Designing a minibinder against a YbjN domain-containing protein

Target, a YbjN domain-containing protein: MEQFRTYFMFRGEDDQQIFSVRTFYDRSHQIDDKPQLLESVDDWNRRTLWPKVYTHTHDDGTVRLIGEAQMLIGMGVSLEHFVSSTVSWVRAAIEFDKWLVEQLGLEQEINEADKPEDDE

Starting binder, 89 residues: EEEEEYVEVEFDENDPNASKVVVSRASDEDLLELLTVAAVIAWAINQGYFESEDGFEELFEVLAKQAGGDPEKIRELREFLERIRRRYR

Backbone model:
């Protein structure tokens, strides 16, 4: 798994304070693959509650993905509720990357040793 | 042979909005645990849980429950939270 960065952000004030988790996936995609990537991202967003995923196109011609989840915390949230919600969000963020690899047929380190479809 | 990789957590004071977590390769279970704890720590700092003994004890108990009762993980969690608490004295 490549490295990715996760930010925990607090936005807004008082009763409207929002807690956000934003994950920057470091897997680099080429700009020419962006239409296919967008279709896969749309499929994910239609089928799942978290994270919402979107693209960011860099000046070097690569596209990376960003996943986000938010919670309104300004009216008060119990510690146990917060922990439970965060577990669900983080699990989904991990699953998105794995799902995307399978969805697009991307190779990781699997082909370093053997082919994944060795039909002997 | 493989290099063992870890989730590393850094609280970045240069980012006014968030703590930063840099994730290296780790098992899915370890990644889930570490990222969840990091998010809860960022929340707990924002909510003042480290400023009182009662708040700290509540935070530790809830996070220890998430660790599933593994004594080594619980000990590591306590040492980590104590280190963070010293920063907010």
């Amino acid at each position: 798994m490549e490295q990715f960065r996760t930010y925990f952000m607090f936005r807004g004030e008082d009763d409207q304070q929002i807690f956000s988790v934003r994950t920057f996936y470091d897997r680099s995609h080429q700009i020419d693959d962006k239409p296919q990537l967008l279709e896969s991202v749309d499929d994910w967003n239609r089928r799942t509650l978290w994270p919402k995923v979107y693209t960011h196109t860099h000046d070097d011609g690569t596209v990376r993905l960003i996943g986000e989840a938010q919670m309104l915390i300004g009216m008060g949230v119990s510690l146990e509720h917060f922990v439970s919600s965060t577990v669900s969000w983080v699990r989904a963020a991990i699953e998105f990357d794995k799902w995307l690899v399978e969805q697009l047929g991307l190779e990781q380190e699997i082909n370093e040793a053997d082919k994944p479809e060795d039909d002997e | 042979e493989e290099e063992e990789e870890y989730v590393e957590v850094e609280f970045d004071e240069n980012d006014p909005n968030a703590s930063k977590v840099v994730v290296s390769r780790a098992s899915d279970e370890d990644l889930l645990e570490l990222l969840t704890v990091a998010a809860v720590i960022a929340w707990a700092i924002n909510q003042g849980y480290f400023e009182s003994e009662d708040g700290f004890e509540e935070l530790f108990e809830v996070l220890a429950k998430q660790a599933g009762g593994d004594p080594e993980k619980i000990r590591e969690l306590r040492e980590f939270l104590e280190r963070i608490r010293r920063r907010y004295r």

The site combines a target strand, running from Gln3 to Phe10, with a largely hydrophobic helical surface between Leu79 and Lys98. The binder pairs its second strand with the target strand and lays two helices against the site. All structures here are computed, as is every verdict on binding, and none is measured. Each variant is made from, and compared with, the current lead, initially the starting binder.

1. In a binder loop, Arg25 rests against target Met1. What follows from changing arginine 25 to glutamine? Prediction: The substitution is predicted to be neutral, and the lead stands. Glutamine also touches Met1, so the positive charge appears dispensable.

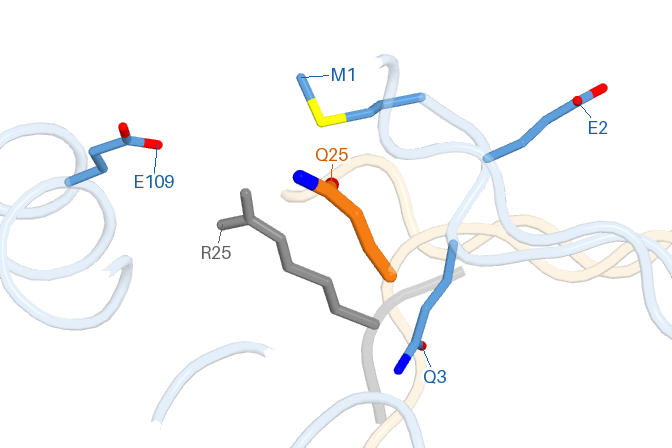
Arginine 25 to glutamine near target Met1, Glu2 and Gln3, with the old side chain gray, the new one orange and target residues blue. Only one of the repeated predictions is pictured each time, with dashes for its possible hydrogen bonds; the text goes by what most predictions agree on, which may be fewer bonds.

2. Thr36, in the binder's first helix, contacts target Val87. How does threonine 36 to tyrosine fare? Prediction: Computed binding is about the same, so the lead is unchanged. The tyrosine cannot be placed with confidence, leaving it unclear how the ring is accommodated.

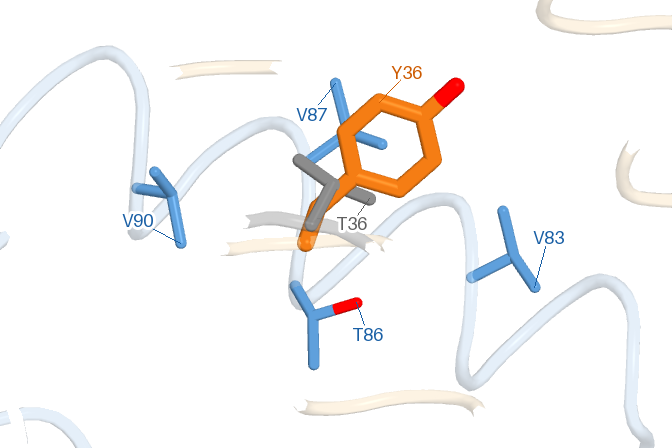
Threonine 36 to tyrosine, with target Val83, Thr86, Val87 and Val90.

3. Leu32, in the same helix, lies against target Val87, Val90 and Arg91. What does leucine 32 to glycine do? Prediction: This variant is a poorer predicted binder and is dropped. Its local geometry is uncertain, but glycine has no side chain to cover the valines and may also loosen the helix.

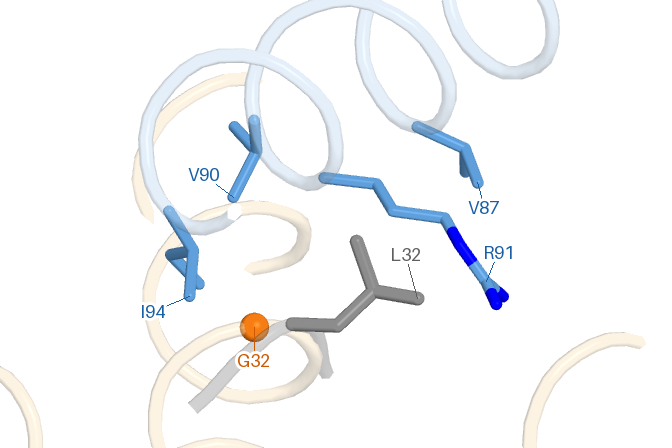
Leucine 32 to glycine, with target Val87, Val90, Arg91 and Ile94.

4. From the binder's second helix, Leu59 meets target Leu79. What is the effect of leucine 59 to isoleucine? Prediction: The change is computed to be favorable and gives a new lead. Isoleucine still meets Leu79, while binder Val40 loses touch with target Phe82 and Val83, and binder Tyr49 with Leu79. These contacts do not explain the gain.

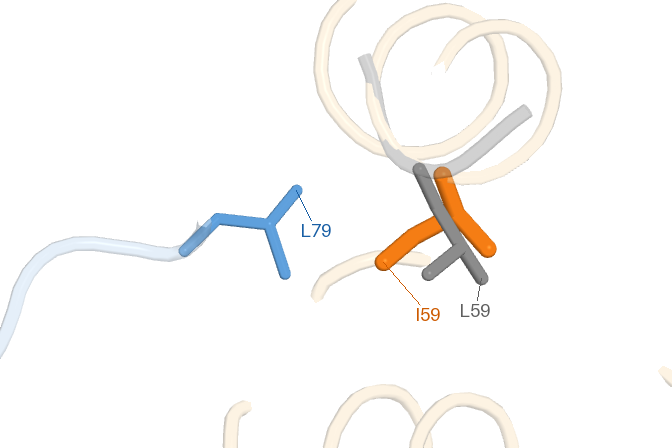
Leucine 59 to isoleucine, with target Leu79.

5. Ala39, in the binder's first helix, sits against target Phe8. How does alanine 39 to leucine compare? Prediction: By the model, the variant is far less likely to bind, and alanine stays. The leucine has no reliable modelled position. Plausibly, the space beside Phe8 is too tight for it.

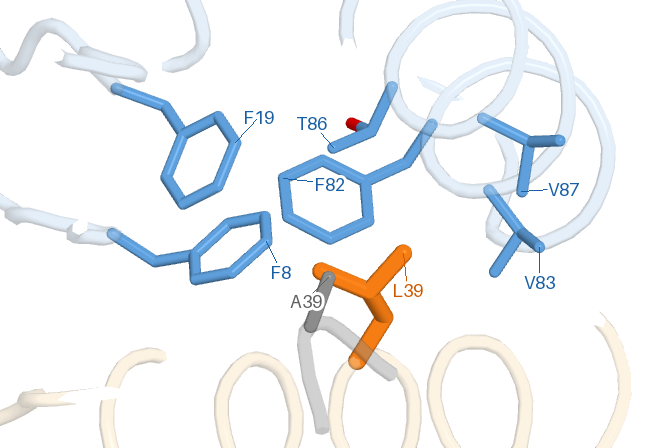
Alanine 39 to leucine, with target Phe8, Phe82, Val83, Thr86 and Val87.

6. Ala18, on the binder's pairing strand, makes no consistent contact with the target. What comes of alanine 18 to isoleucine? Prediction: The substitution is predicted to be beneficial and is carried forward. Isoleucine reaches target Met9. Along the strand, binder Ser19 gains contact with target Phe8 and binder Val22 with target Gln3, while binder Val23 forms a backbone hydrogen bond with target Phe4. Isoleucine is hydrophobic and favors strands, so it may both cover Met9 and steady the pairing.

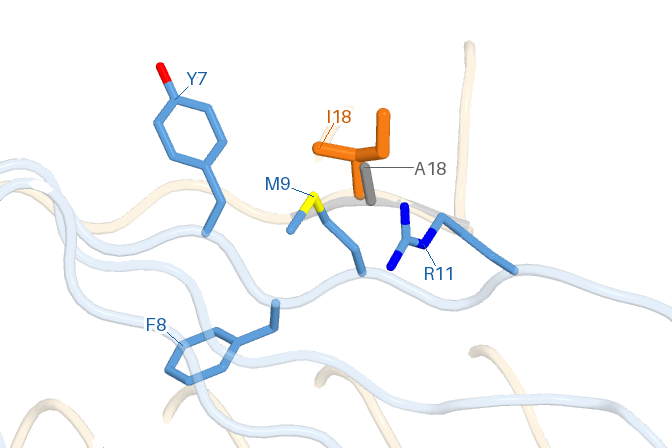
Alanine 18 to isoleucine, with target Tyr7, Phe8, Met9 and Arg11.

7. Leu35, in the binder's first helix, nestles against target Thr6, Phe8 and Val90. What happens with leucine 35 to phenylalanine? Prediction: The change is computed to be strongly unfavorable and is discarded. The ring keeps Thr6 and Val90 but trades Phe8 for target Phe4, and binder Val22 loses target Gln3. A rigid, bulkier side chain probably fits poorly where the target's strand and helix meet.

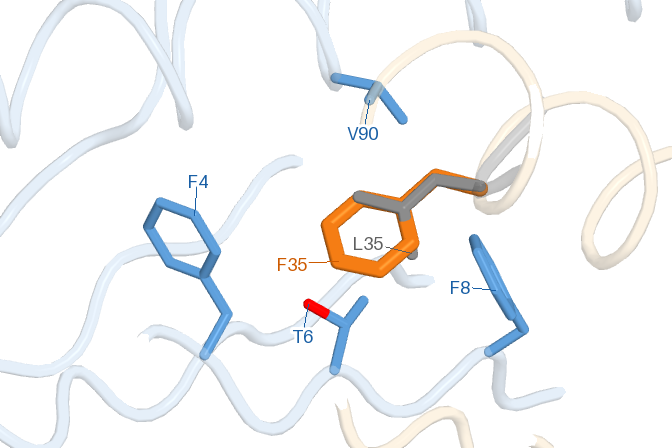
Leucine 35 to phenylalanine, with target Phe4, Thr6, Phe8 and Val90.

8. Further along that helix, binder Trp43 contacts target Phe10, Ile73, Val77 and Phe82. How does tryptophan 43 to phenylalanine perform? Prediction: Predicted binding hardly moves, and tryptophan remains. Phenylalanine exchanges Ile73 for target Leu79 and keeps the rest, while binder Ala42 gains contact with Phe10. Either aromatic ring seems able to cover this hydrophobic patch.

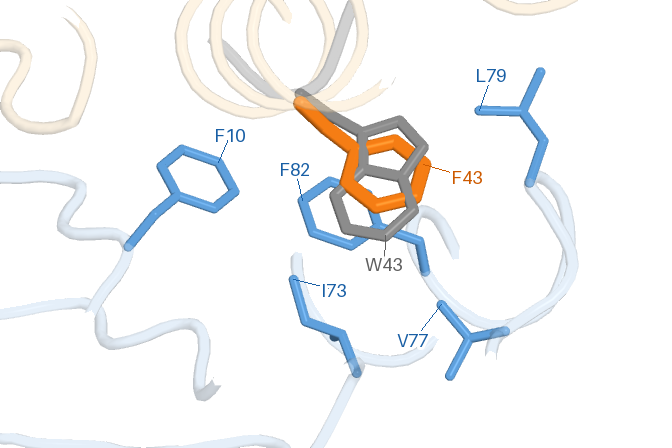
Tryptophan 43 to phenylalanine, with target Phe10, Ile73, Val77, Leu79 and Phe82.

9. In the current lead, binder Arg25 makes a backbone hydrogen bond with target Glu2. What does arginine 25 to asparagine bring? Prediction: The variant is a better predicted binder and becomes the lead. The same bond persists, so the contacts offer no explanation. Since glutamine was neutral in an earlier lead, removing the charge is unlikely to be the whole reason. Asparagine may better suit the loop's backbone shape.

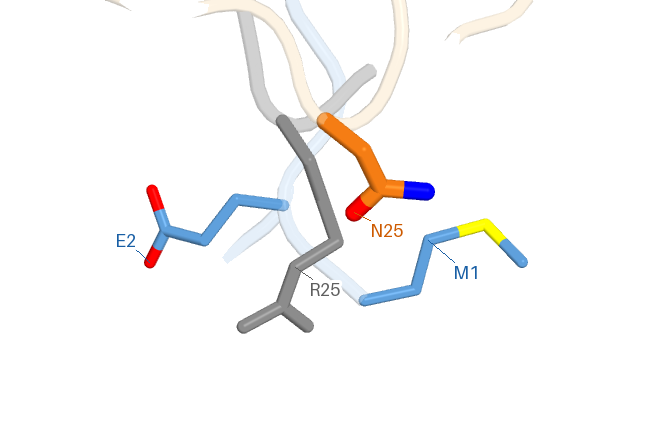
Arginine 25 to asparagine, with target Met1 and Glu2.

10. On the pairing strand, binder Ser19 touches target Phe8 and shares a backbone hydrogen bond with it. What is the result of serine 19 to valine? Prediction: The model finds it neutral, and serine is retained. Valine keeps the hydrogen bond but not the packing, and binder Ala42 gains contact with target Phe10. The backbone link probably matters more here than the side chain.

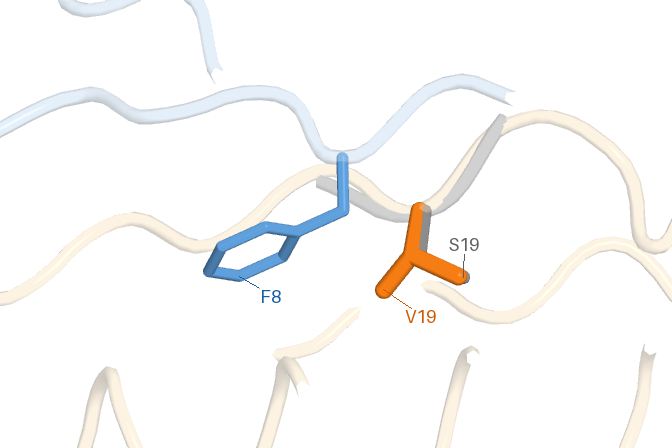
Serine 19 to valine, with target Phe8.

11. Asn46, late in the binder's first helix, leans on target Phe10. How does asparagine 46 to leucine turn out? Prediction: It is predicted to be highly deleterious and is not kept. Leucine still touches Phe10, and binder Val40 regains target Phe82. However, binder Asn25 loses its backbone bond to target Glu2, and binder Leu35 leaves target Thr6. Such distant losses suggest that the binder shifts, perhaps because this spot needs asparagine's shape or polarity.

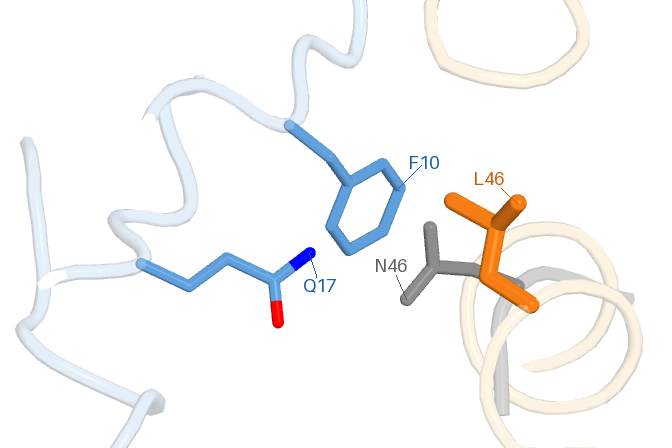
Asparagine 46 to leucine, with target Phe10 and Gln17.

12. Ala42, also in the binder's first helix, only grazes target Phe8 and Phe10. What follows from alanine 42 to isoleucine? Prediction: By the model, this variant is more likely to bind, and it takes over as lead. Isoleucine presses against both rings, probably filling space that alanine leaves empty. Binder Leu35 also gains target Phe4. The gain comes despite binder Ser19, Lys20 and Ser24 losing interactions with target Phe8, Arg5 and Gln3, respectively.

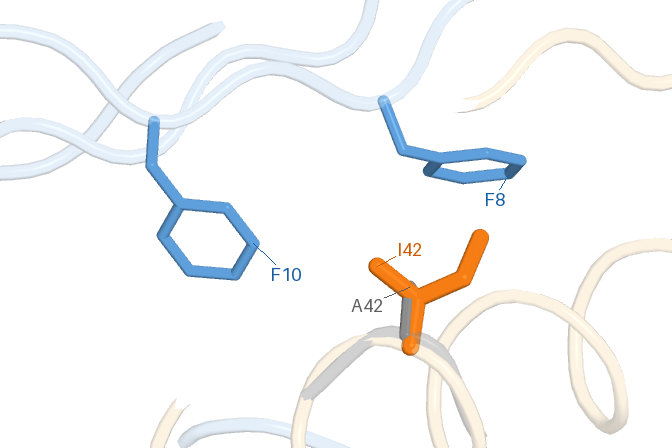
Alanine 42 to isoleucine, with target Phe8 and Phe10.

13. Gln66, in the binder's second helix, brushes target Val83. What does glutamine 66 to glutamate do? Prediction: The substitution is predicted to be neutral, leaving the lead in place. Glutamate makes no lasting target contact, which suggests a peripheral position where the charge can face water.

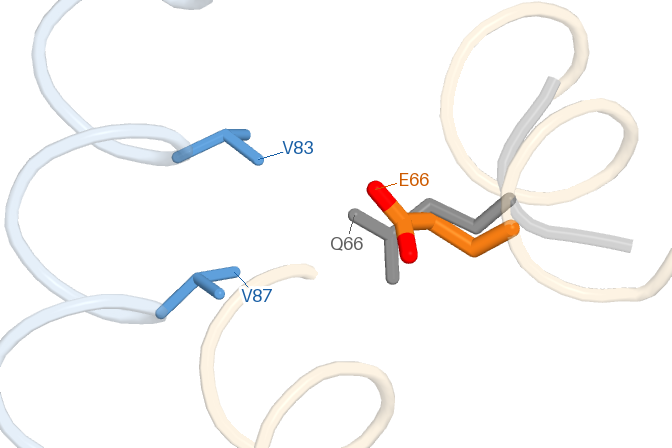
Glutamine 66 to glutamate, with target Val83 and Val87.

14. With Ile42 now beside it, binder Trp43 still contacts target Phe10, Ile73, Val77 and Phe82. How does tryptophan 43 to phenylalanine fare in this setting? Prediction: It is again neither a better nor a poorer predicted binder, and tryptophan stays. This time the ring gives up Phe10 for target Leu79, and binder Asn46 forms a hydrogen bond with target Gln17. The patch appears to accept more than one aromatic arrangement.

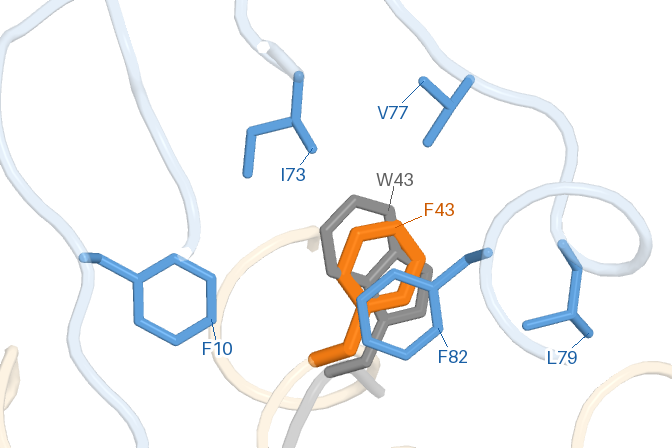
Tryptophan 43 to phenylalanine, with target Phe10, Ile73, Val77, Leu79 and Phe82.

15. Val23, on the binder's pairing strand, shares a backbone hydrogen bond with target Phe4. What is the effect of valine 23 to alanine? Prediction: The change is computed to be unfavorable, so valine is kept. The bond survives, and the contacts do not account for the loss. Alanine favors strands less than valine does and may weaken the binder's own fold.

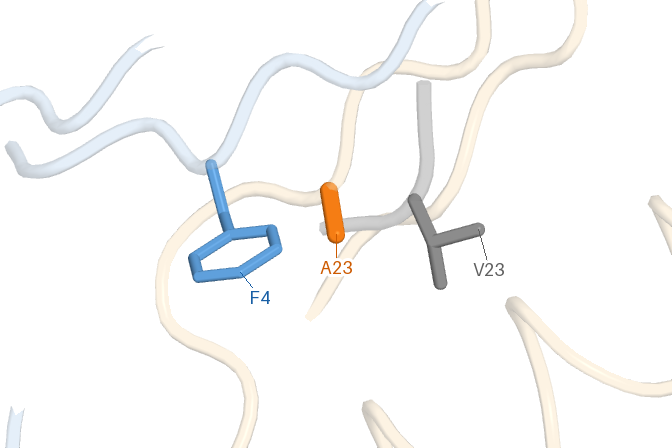
Valine 23 to alanine, with target Phe4.

16. Val62, in the binder's second helix, touches target Leu79 and Val83. What comes of valine 62 to alanine? Prediction: Computed binding is essentially unchanged, and the lead holds. Alanine keeps Leu79 but loses Val83, while binder Asn25 picks up target Met1. The Val83 contact from this position seems to contribute little.

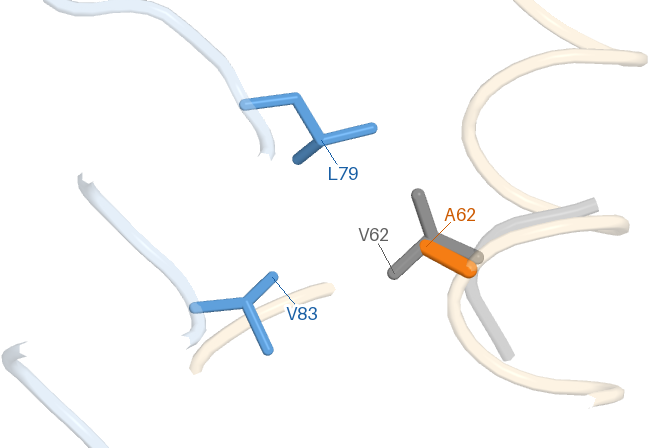
Valine 62 to alanine, with target Leu79 and Val83.

The best design overall is variant 12, which carries leucine 59 to isoleucine, alanine 18 to isoleucine, arginine 25 to asparagine and alanine 42 to isoleucine. It is a far better predicted binder than the starting design, and its interface is modelled with confidence.

Final binder: EEEEEYVEVEFDENDPNISKVVVSNASDEDLLELLTVAAVIIWAINQGYFESEDGFEEIFEVLAKQAGGDPEKIRELREFLERIRRRYR

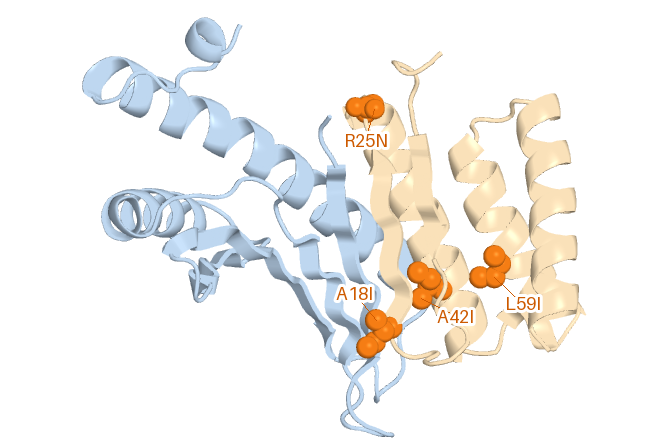
The whole final complex, with the target pale blue, the binder pale orange and the side chains that differ from the start shown as orange spheres.

Against this target, the predictions favor a binder strand that pairs through its backbone with target Glu2, Phe4, Thr6, Phe8 and Phe10. Branched hydrophobic side chains suit binder positions 18, over target Met9, and 23, and asparagine suits the loop at 25.

On the binder's first helix, they favor closely fitted hydrophobic residues: leucine at 32 against target Val90 and Arg91, leucine at 35 against Phe4 and Val90, small alanine at 39 by Phe8, and isoleucine at 42 across Phe8 and Phe10. Tryptophan or phenylalanine serves at 43, over target Val77 and Phe82, with asparagine at 46 beside Phe10. Binder Asp28 keeps a salt bridge with target Lys98, though no variant tests its value. On the second helix, isoleucine is preferred at 59 against target Leu79, while 62 and 66 tolerate the changes tried.

The predictions most strongly disfavor extra bulk at binder positions 35 and 39 and leucine at 46, and they also argue against trimming the side chains at 23 and 32.